Reading a nanobody interface with a bacterial DUF5062 protein

Our starting design is a nanobody that sits against helices and loops of a bacterial DUF5062 domain-containing protein. All structures and binding outcomes here come from computation, and none has been measured.

Target: MKKNKNKNNNDAKLLKKAMELGFSFAKKQGYGDLEKTVSSTERVECIYRLLIQSKQITPLAVDQENGVNMKHKLVLWITRLLPPDHELLQ

Starting nanobody: QVQLVESGGGVVQPGRSLRLSCAASGFTSGISSMGWYRQAPGKQRELVARIYIKIGITNYADSVKGRFTISRDNSKNTMYLQMNSLKPEDTAVYYCAASRGLDNTPQKTYWGQGTQVTVSS

Predicted starting complex, target first:
Amino acid sequence: MKKNKNKNNNDAKLLKKAMELGFSFAKKQGYGDLEKTVSSTERVECIYRLLIQSKQITPLAVDQENGVNMKHKLVLWITRLLPPDHELLQ
Amino acid sequence: QVQLVESGGGVVQPGRSLRLSCAASGFTSGISSMGWYRQAPGKQRELVARIYIKIGITNYADSVKGRFTISRDNSKNTMYLQMNSLKPEDTAVYYCAASRGLDNTPQKTYWGQGTQVTVSS
Repeated sequence: MKKNKNKNNNDAKLLKKAMELGFSFAKKQGYGDLEKTVSSTERVECIYRLLIQSKQITPLAVDQENGVNMKHKLVLWITRLLPPDHELLQ
Repeated sequence: QVQLVESGGGVVQPGRSLRLSCAASGFTSGISSMGWYRQAPGKQRELVARIYIKIGITNYADSVKGRFTISRDNSKNTMYLQMNSLKPEDTAVYYCAASRGLDNTPQKTYWGQGTQVTVSS
């Protein structure tokens, strides 16, 4: 569907929220404080893989598994979890 | 800029074991996963096993679950595939693969040259 300009800015904020919730979820799953042990270039994939193993999202096809697409999967994931009236969904 | 060197392939009888090794060298910082693929004559290359280094998650093809074990020695940048209870259907060229976490597509994957595993009576 079409995105307006405010939705593009919100995607970055949604990704940030997804990463925060993802690392919190990792602690609950027993992986400890992954945010302190993974490099900045590994963060997105780390959460992406954790969510797949926990059956929270489905994997991309191998030929689609680039950074942009992995980030988009995380944005879609957090969008399903936020209340419908959340500021980032407006 | 990453070199992957496989070893441990060979010819064995059904029911026996082999252990494959893959040593990574060169510019290895940022490698987030390593794994094994295999390709039999006339077939598509298929994933056998993969390990995601930081979180320790492993994936296996259904055909090898319970028989094959992927592991990694963090101190040596070396990955292993222990292959037990080998069957003729496991005959293939086995490829070591490594990916960085920014892009896992085949075009951004590092591949070894392959090692032949032949299981025959």

Numbering is sequential along each chain, and residues belong to the nanobody unless marked as the target's. In CDR1, S32 hydrogen-bonds to target E45. In CDR2, Y52 hydrogen-bonds to target R49, I55 rests against target Y31, L34 and C46, and I57 meets target Q53. CDR3 runs alongside target V62 to G67. Each candidate is made from, and compared with, the best design so far, which we call the reference.

1. K54 hydrogen-bonds to the backbone of target T37 and lies against target V38 and E42, while D103 touches target N66. Would we expect K54->E with D103->H to bind less well than the reference? Result: Yes, weaker binding is expected, and no reliable pose emerges. Repulsion between E54 and target E42 is plausible, though either mutation could be responsible.

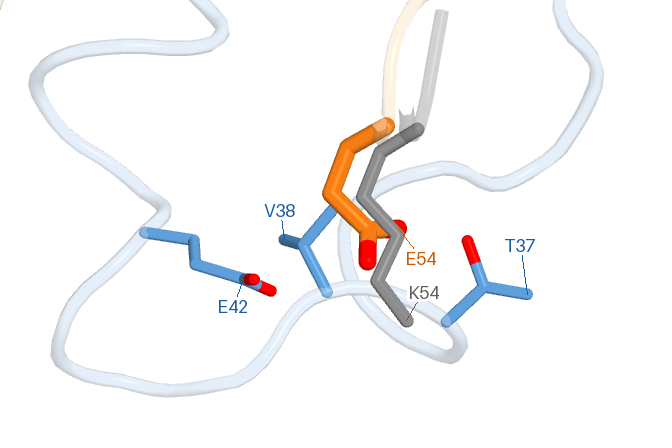
K54->E beside target T37, V38 and E42, with the old side chain gray, the new one orange and target residues blue. The close-ups each come from a single predicted structure, whose polar contacts are dashed; some don't hold up in repeat predictions, and the text doesn't count them.

2. Consider K54->R, which changes the same lysine beside target T37, V38 and E42. Is this candidate predicted to bind more strongly? Result: No, it appears comparable, so the reference stays. Arginine forms a salt bridge with target E42 but gives up the other contacts, which may be an even trade.

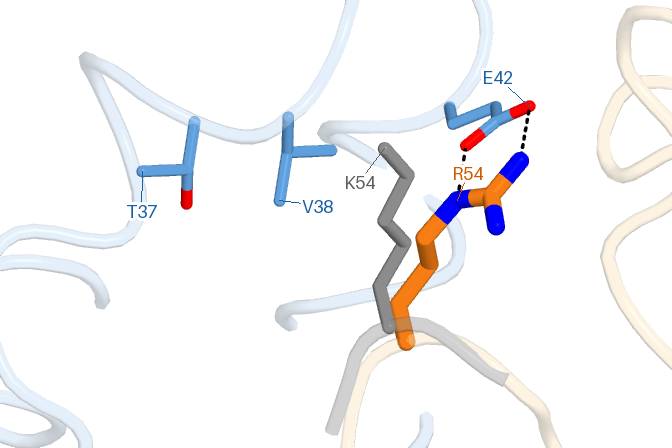
K54->R beside target T37, V38 and E42.

3. S32 hydrogen-bonds to target E45, and P106 leans on target V62 and D63. Should S32->F with P106->M count as a gain in binding? Result: No, it is predicted to lose binding, and its placement is uncertain. Phenylalanine cannot supply serine's hydrogen bond, and methionine lacks proline's rigidity; either could matter.

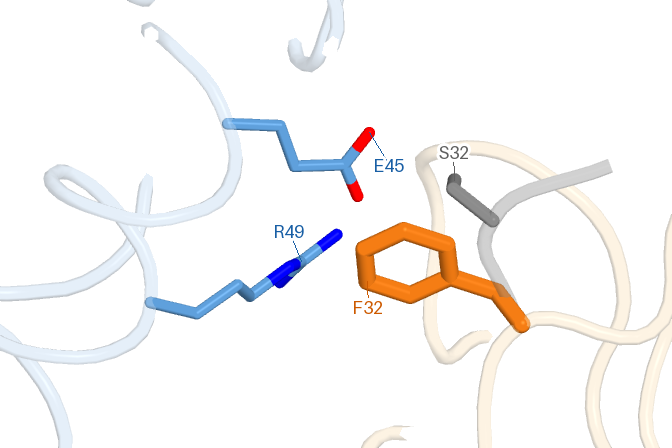
S32->F near target E45 and R49.

4. G30 has no steady target contact, whereas S32 has its bond to target E45. If you tried G30->P with S32->R, what would you anticipate? Result: A decline in predicted binding, without a dependable pose. Arginine may be too long here despite its complementary charge, or proline may distort CDR1.

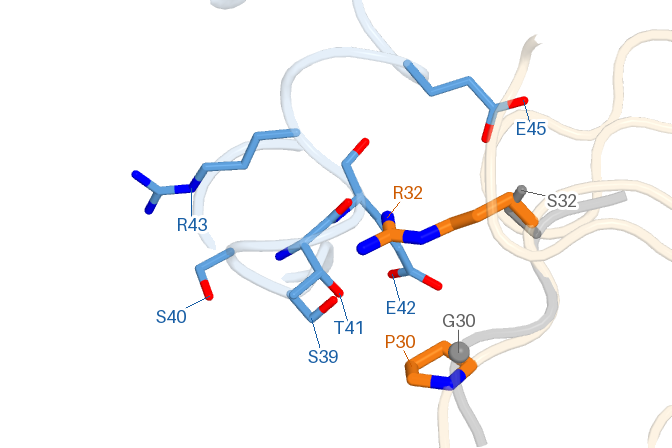
G30->P and S32->R near target S39 to R43 and E45.

5. G101 only grazes target T41, E45 and M70. L102 touches target T41 and shares a backbone hydrogen bond with target G67. Would we expect G101->I with L102->I to bind less well? Result: No, we would expect far better binding, and this becomes the reference. I101 settles against target N66 and M70, and I102 keeps the backbone bond. The pose shifts: D103 gains backbone bonds to target G67 and V68, and R50 no longer sits near the like charge of target R49, although N104 loses a hydrogen bond to target E45. Filling the space beside glycine probably helps, but neither mutation is tested alone.

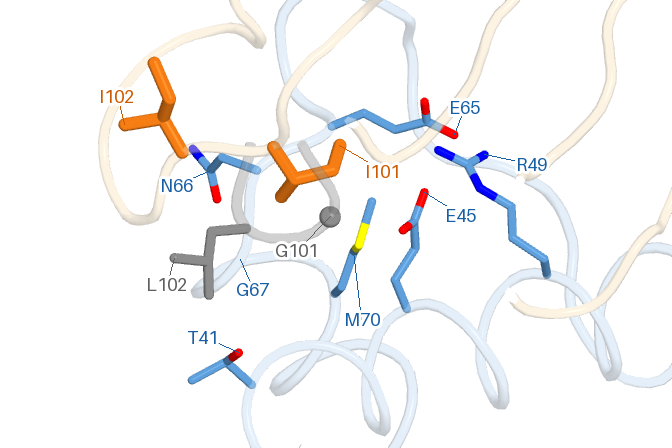
G101->I and L102->I among target T41, E45, N66, G67 and M70.

6. In this reference, S32 still bonds to target E45, while P106 merely brushes target D63. Is S32->W with P106->N predicted to bind more strongly? Result: No, it appears to bind far more weakly and cannot be placed reliably. Tryptophan may crowd a site suited to a small polar group, and losing proline may loosen CDR3.

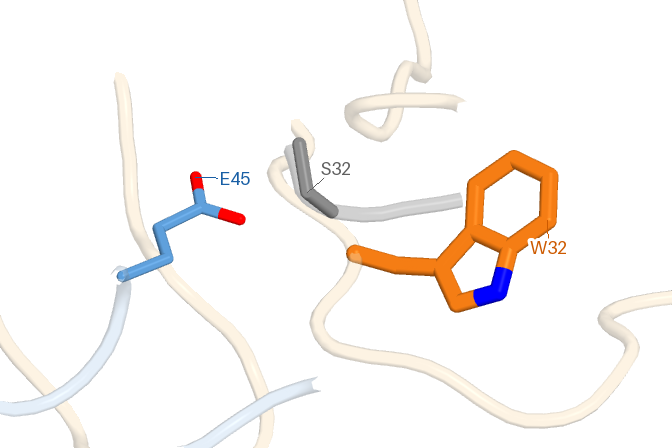
S32->W beside target E45.

7. Q107 makes only glancing contact with target V62 and E65. Should Q107->P be considered a gain-of-binding mutation? Result: Yes, it gains predicted binding and is carried forward. P107 lies against target D63 and E65, and its neighbor P106 now rests on target D63. Proline restricts the backbone, so the pair may hold the loop in a shape that fits this surface.

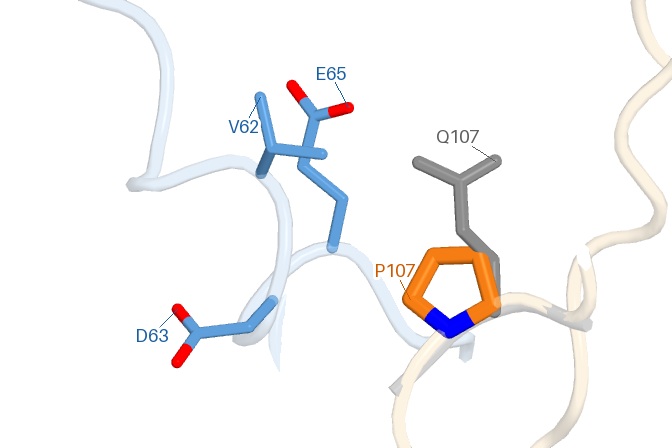
Q107->P near target V62, D63 and E65.

8. D103 bonds through its backbone to target G67 and V68, and T105 scarcely reaches target N66. What would you anticipate from D103->Y with T105->G? Result: An improvement in computed binding, and both join the reference. Y103 keeps the backbone bonds and adds packing against target G67, V68 and K71, while the G105 backbone hydrogen-bonds to target N66. These gains seem to outweigh the loss of a salt bridge between K54 and target E42. Glycine's flexibility may let the loop approach, but the credit cannot be divided.

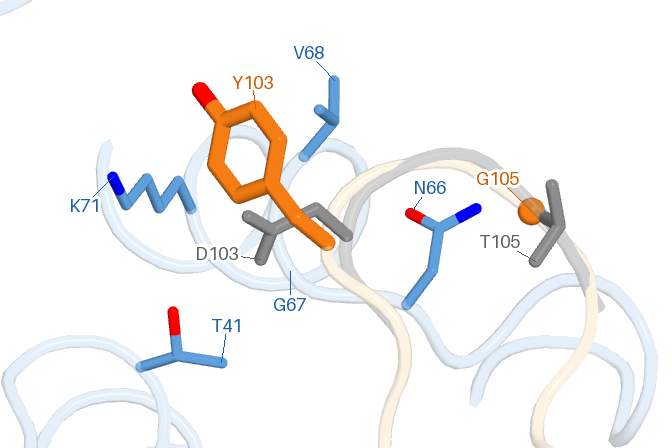
D103->Y and T105->G near target N66, G67, V68 and K71.

9. I57 now nestles among target Y31, R49, L50 and Q53, and Y103 covers target G67, V68 and K71. Would we expect I57->A with Y103->L to bind less well? Result: Yes, much weaker binding is expected, with no trustworthy pose. Alanine probably leaves a gap in the CDR2 packing, though leucine may contribute to the loss.

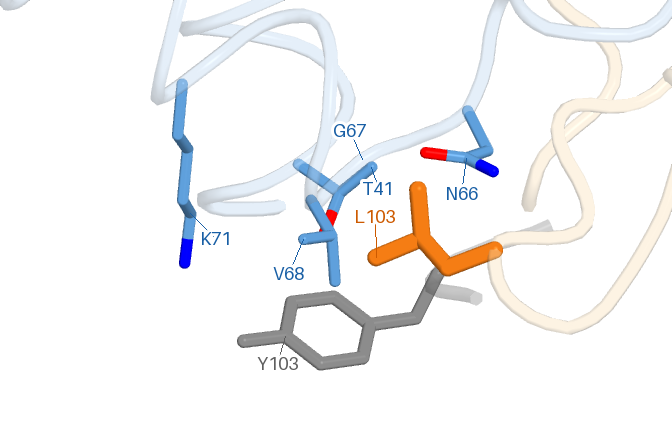
Y103->L near target G67, V68 and K71.

10. N104 rests against target V68. Is N104->R predicted to bind more strongly? Result: No, it appears comparable, and N104 stays. Arginine touches the same valine, and its charge apparently finds no partner.

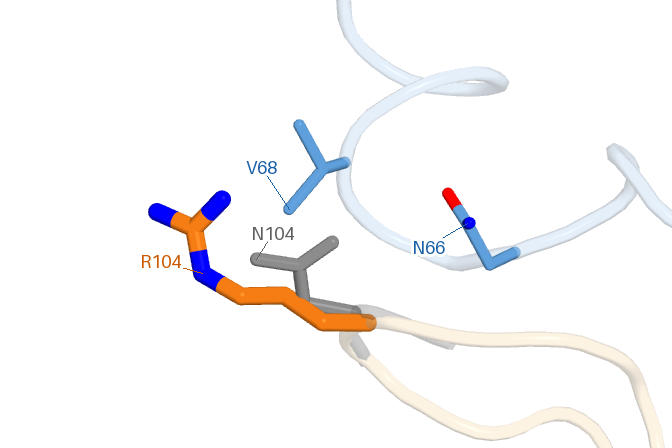
N104->R beside target N66 and V68.

11. Return to Y103, lying against target G67, V68 and K71. Should Y103->W count as a gain in binding? Result: No, the predicted loss is large, and the pose is unresolved. This time the mutation stands alone. The larger double ring may not fit while the backbone bonds stay in place.

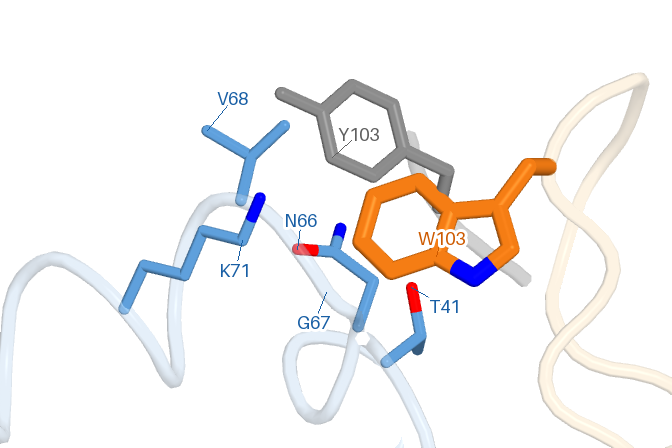
Y103->W near target G67, V68 and K71.

12. Y103 has those same contacts, and P106 only skims target D63. If you tried Y103->F with P106->N, what would you anticipate? Result: A steep decline in modelled binding. F103 keeps the backbone bonds but packs only against target V68, and N106 still skims target D63. I101 also loses contact with target N66, and K54 with target C46. Both candidates carrying P106->N fare much worse, which suggests that proline shapes the loop, although the missing hydroxyl could also matter.

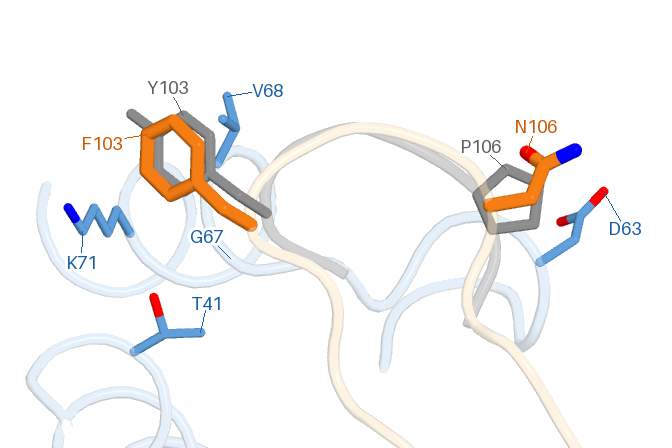
Y103->F and P106->N near target D63, G67, V68 and K71.

13. I57 sits among target Y31, R49, L50 and Q53, and I101 against target E45, N66 and M70. Would we expect I57->E with I101->Y to bind less well? Result: Yes, far weaker binding is anticipated, and no clear pose is found. Burying a charge at 57 could be costly even near target R49, and tyrosine could overfill the space at 101.

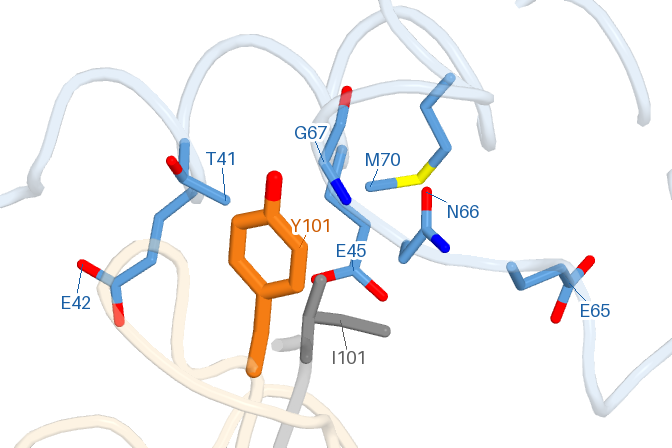
I101->Y among target E45, N66 and M70.

14. I31 lightly touches target E42, while Y103 meets target G67, V68 and K71. Is I31->Y with Y103->V predicted to bind more strongly? Result: No, it appears comparable, and neither is kept. The new tyrosine finds no steady contact. V103 retains the backbone bonds without the packing, and I101 loses contact with target M70. The contacts do not fully explain the tie, but an aromatic ring at 103 seems dispensable.

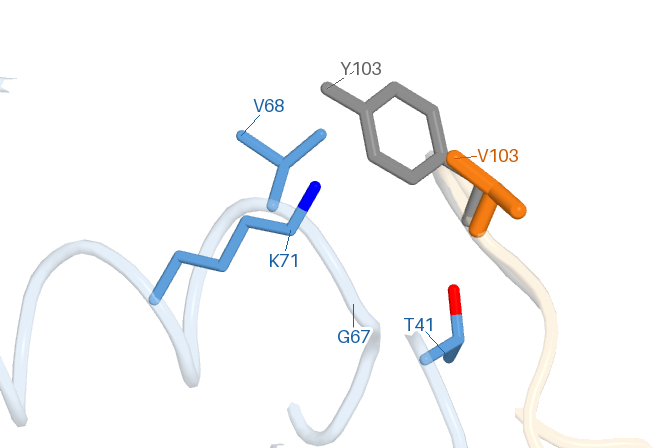
Y103->V near target G67, V68 and K71.

15. I102 bonds through its backbone to target G67, next to Y103 on target G67, V68 and K71. Should I102->H with Y103->Q be considered a gain-of-binding candidate? Result: Yes, it gains predicted binding and becomes the reference. Both positions keep their backbone bonds, and Q103 lies against target G67 and V68. K54 regains its salt bridge with target E42 and P106 its contact with target D63, while some packing elsewhere is lost. The polar pair may seat the whole interface better, though their separate effects are unknown.

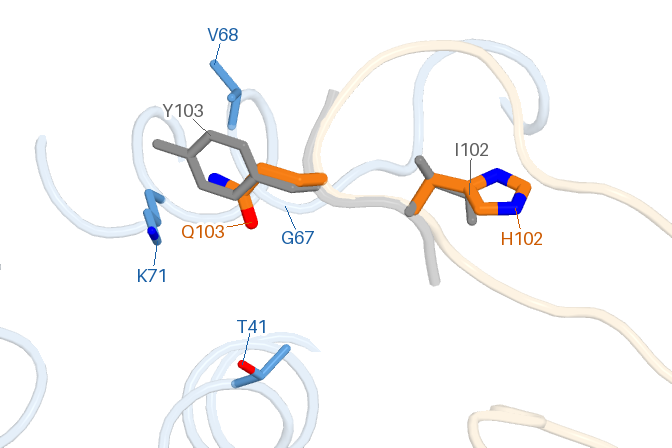
I102->H and Y103->Q near target T41, G67, V68 and K71.

16. K54 forms its salt bridge with target E42, and the G105 backbone bonds to target N66. What would you anticipate from K54->N with G105->S? Result: Essentially no change in predicted binding, so the reference stands. N54 still touches target E42 without the salt bridge, S105 only grazes target N66, and I101 loses contact with target E45. The contacts do not explain why these losses cost so little.

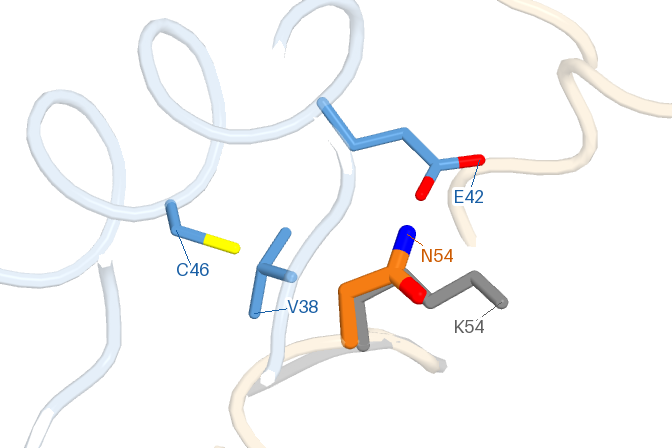
K54->N beside target V38, E42 and C46.

The best design overall is candidate 15, which differs from the start by G101->I, L102->H, D103->Q, T105->G and Q107->P. Its interface is confidently modelled, and it is predicted to bind far better than the starting nanobody.

Final nanobody: QVQLVESGGGVVQPGRSLRLSCAASGFTSGISSMGWYRQAPGKQRELVARIYIKIGITNYADSVKGRFTISRDNSKNTMYLQMNSLKPEDTAVYYCAASRIHQNGPPKTYWGQGTQVTVSS

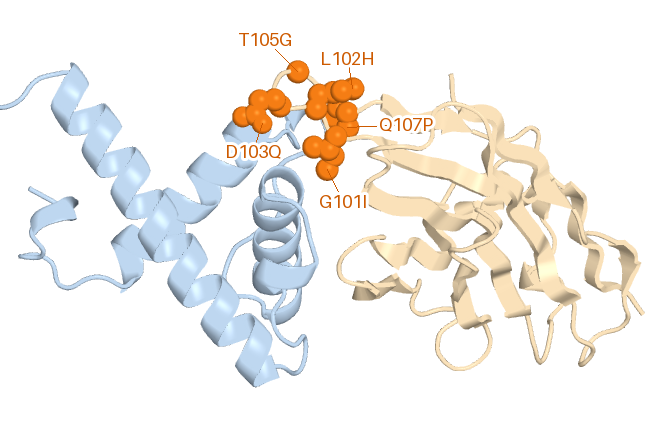
The final complex, with the target pale blue, the nanobody pale orange and side chains that differ from the start as orange spheres.

So what does this target want from a binder? In CDR3, the predictions favor isoleucine at 101 against target N66 and M70, backbone hydrogen bonds from 102 and 103 to the target's G67 and V68 segment, and prolines at 106 and 107 beside target D63. Histidine and glutamine are the preferred pair at 102 and 103. Elsewhere, the favored design keeps small, polar S32 at target E45, Y52 at target R49, and hydrophobic I55 and I57 around target Y31, although 52 and 55 are never varied. Positions 54, 104 and 105 tolerate some polar substitutions.

The predictions argue most directly against tryptophan at 103. On the less certain evidence of paired mutations, they also disfavor bulk at 32, an acid at 54, alanine or glutamate at 57, tyrosine at 101 and the loss of proline at 106.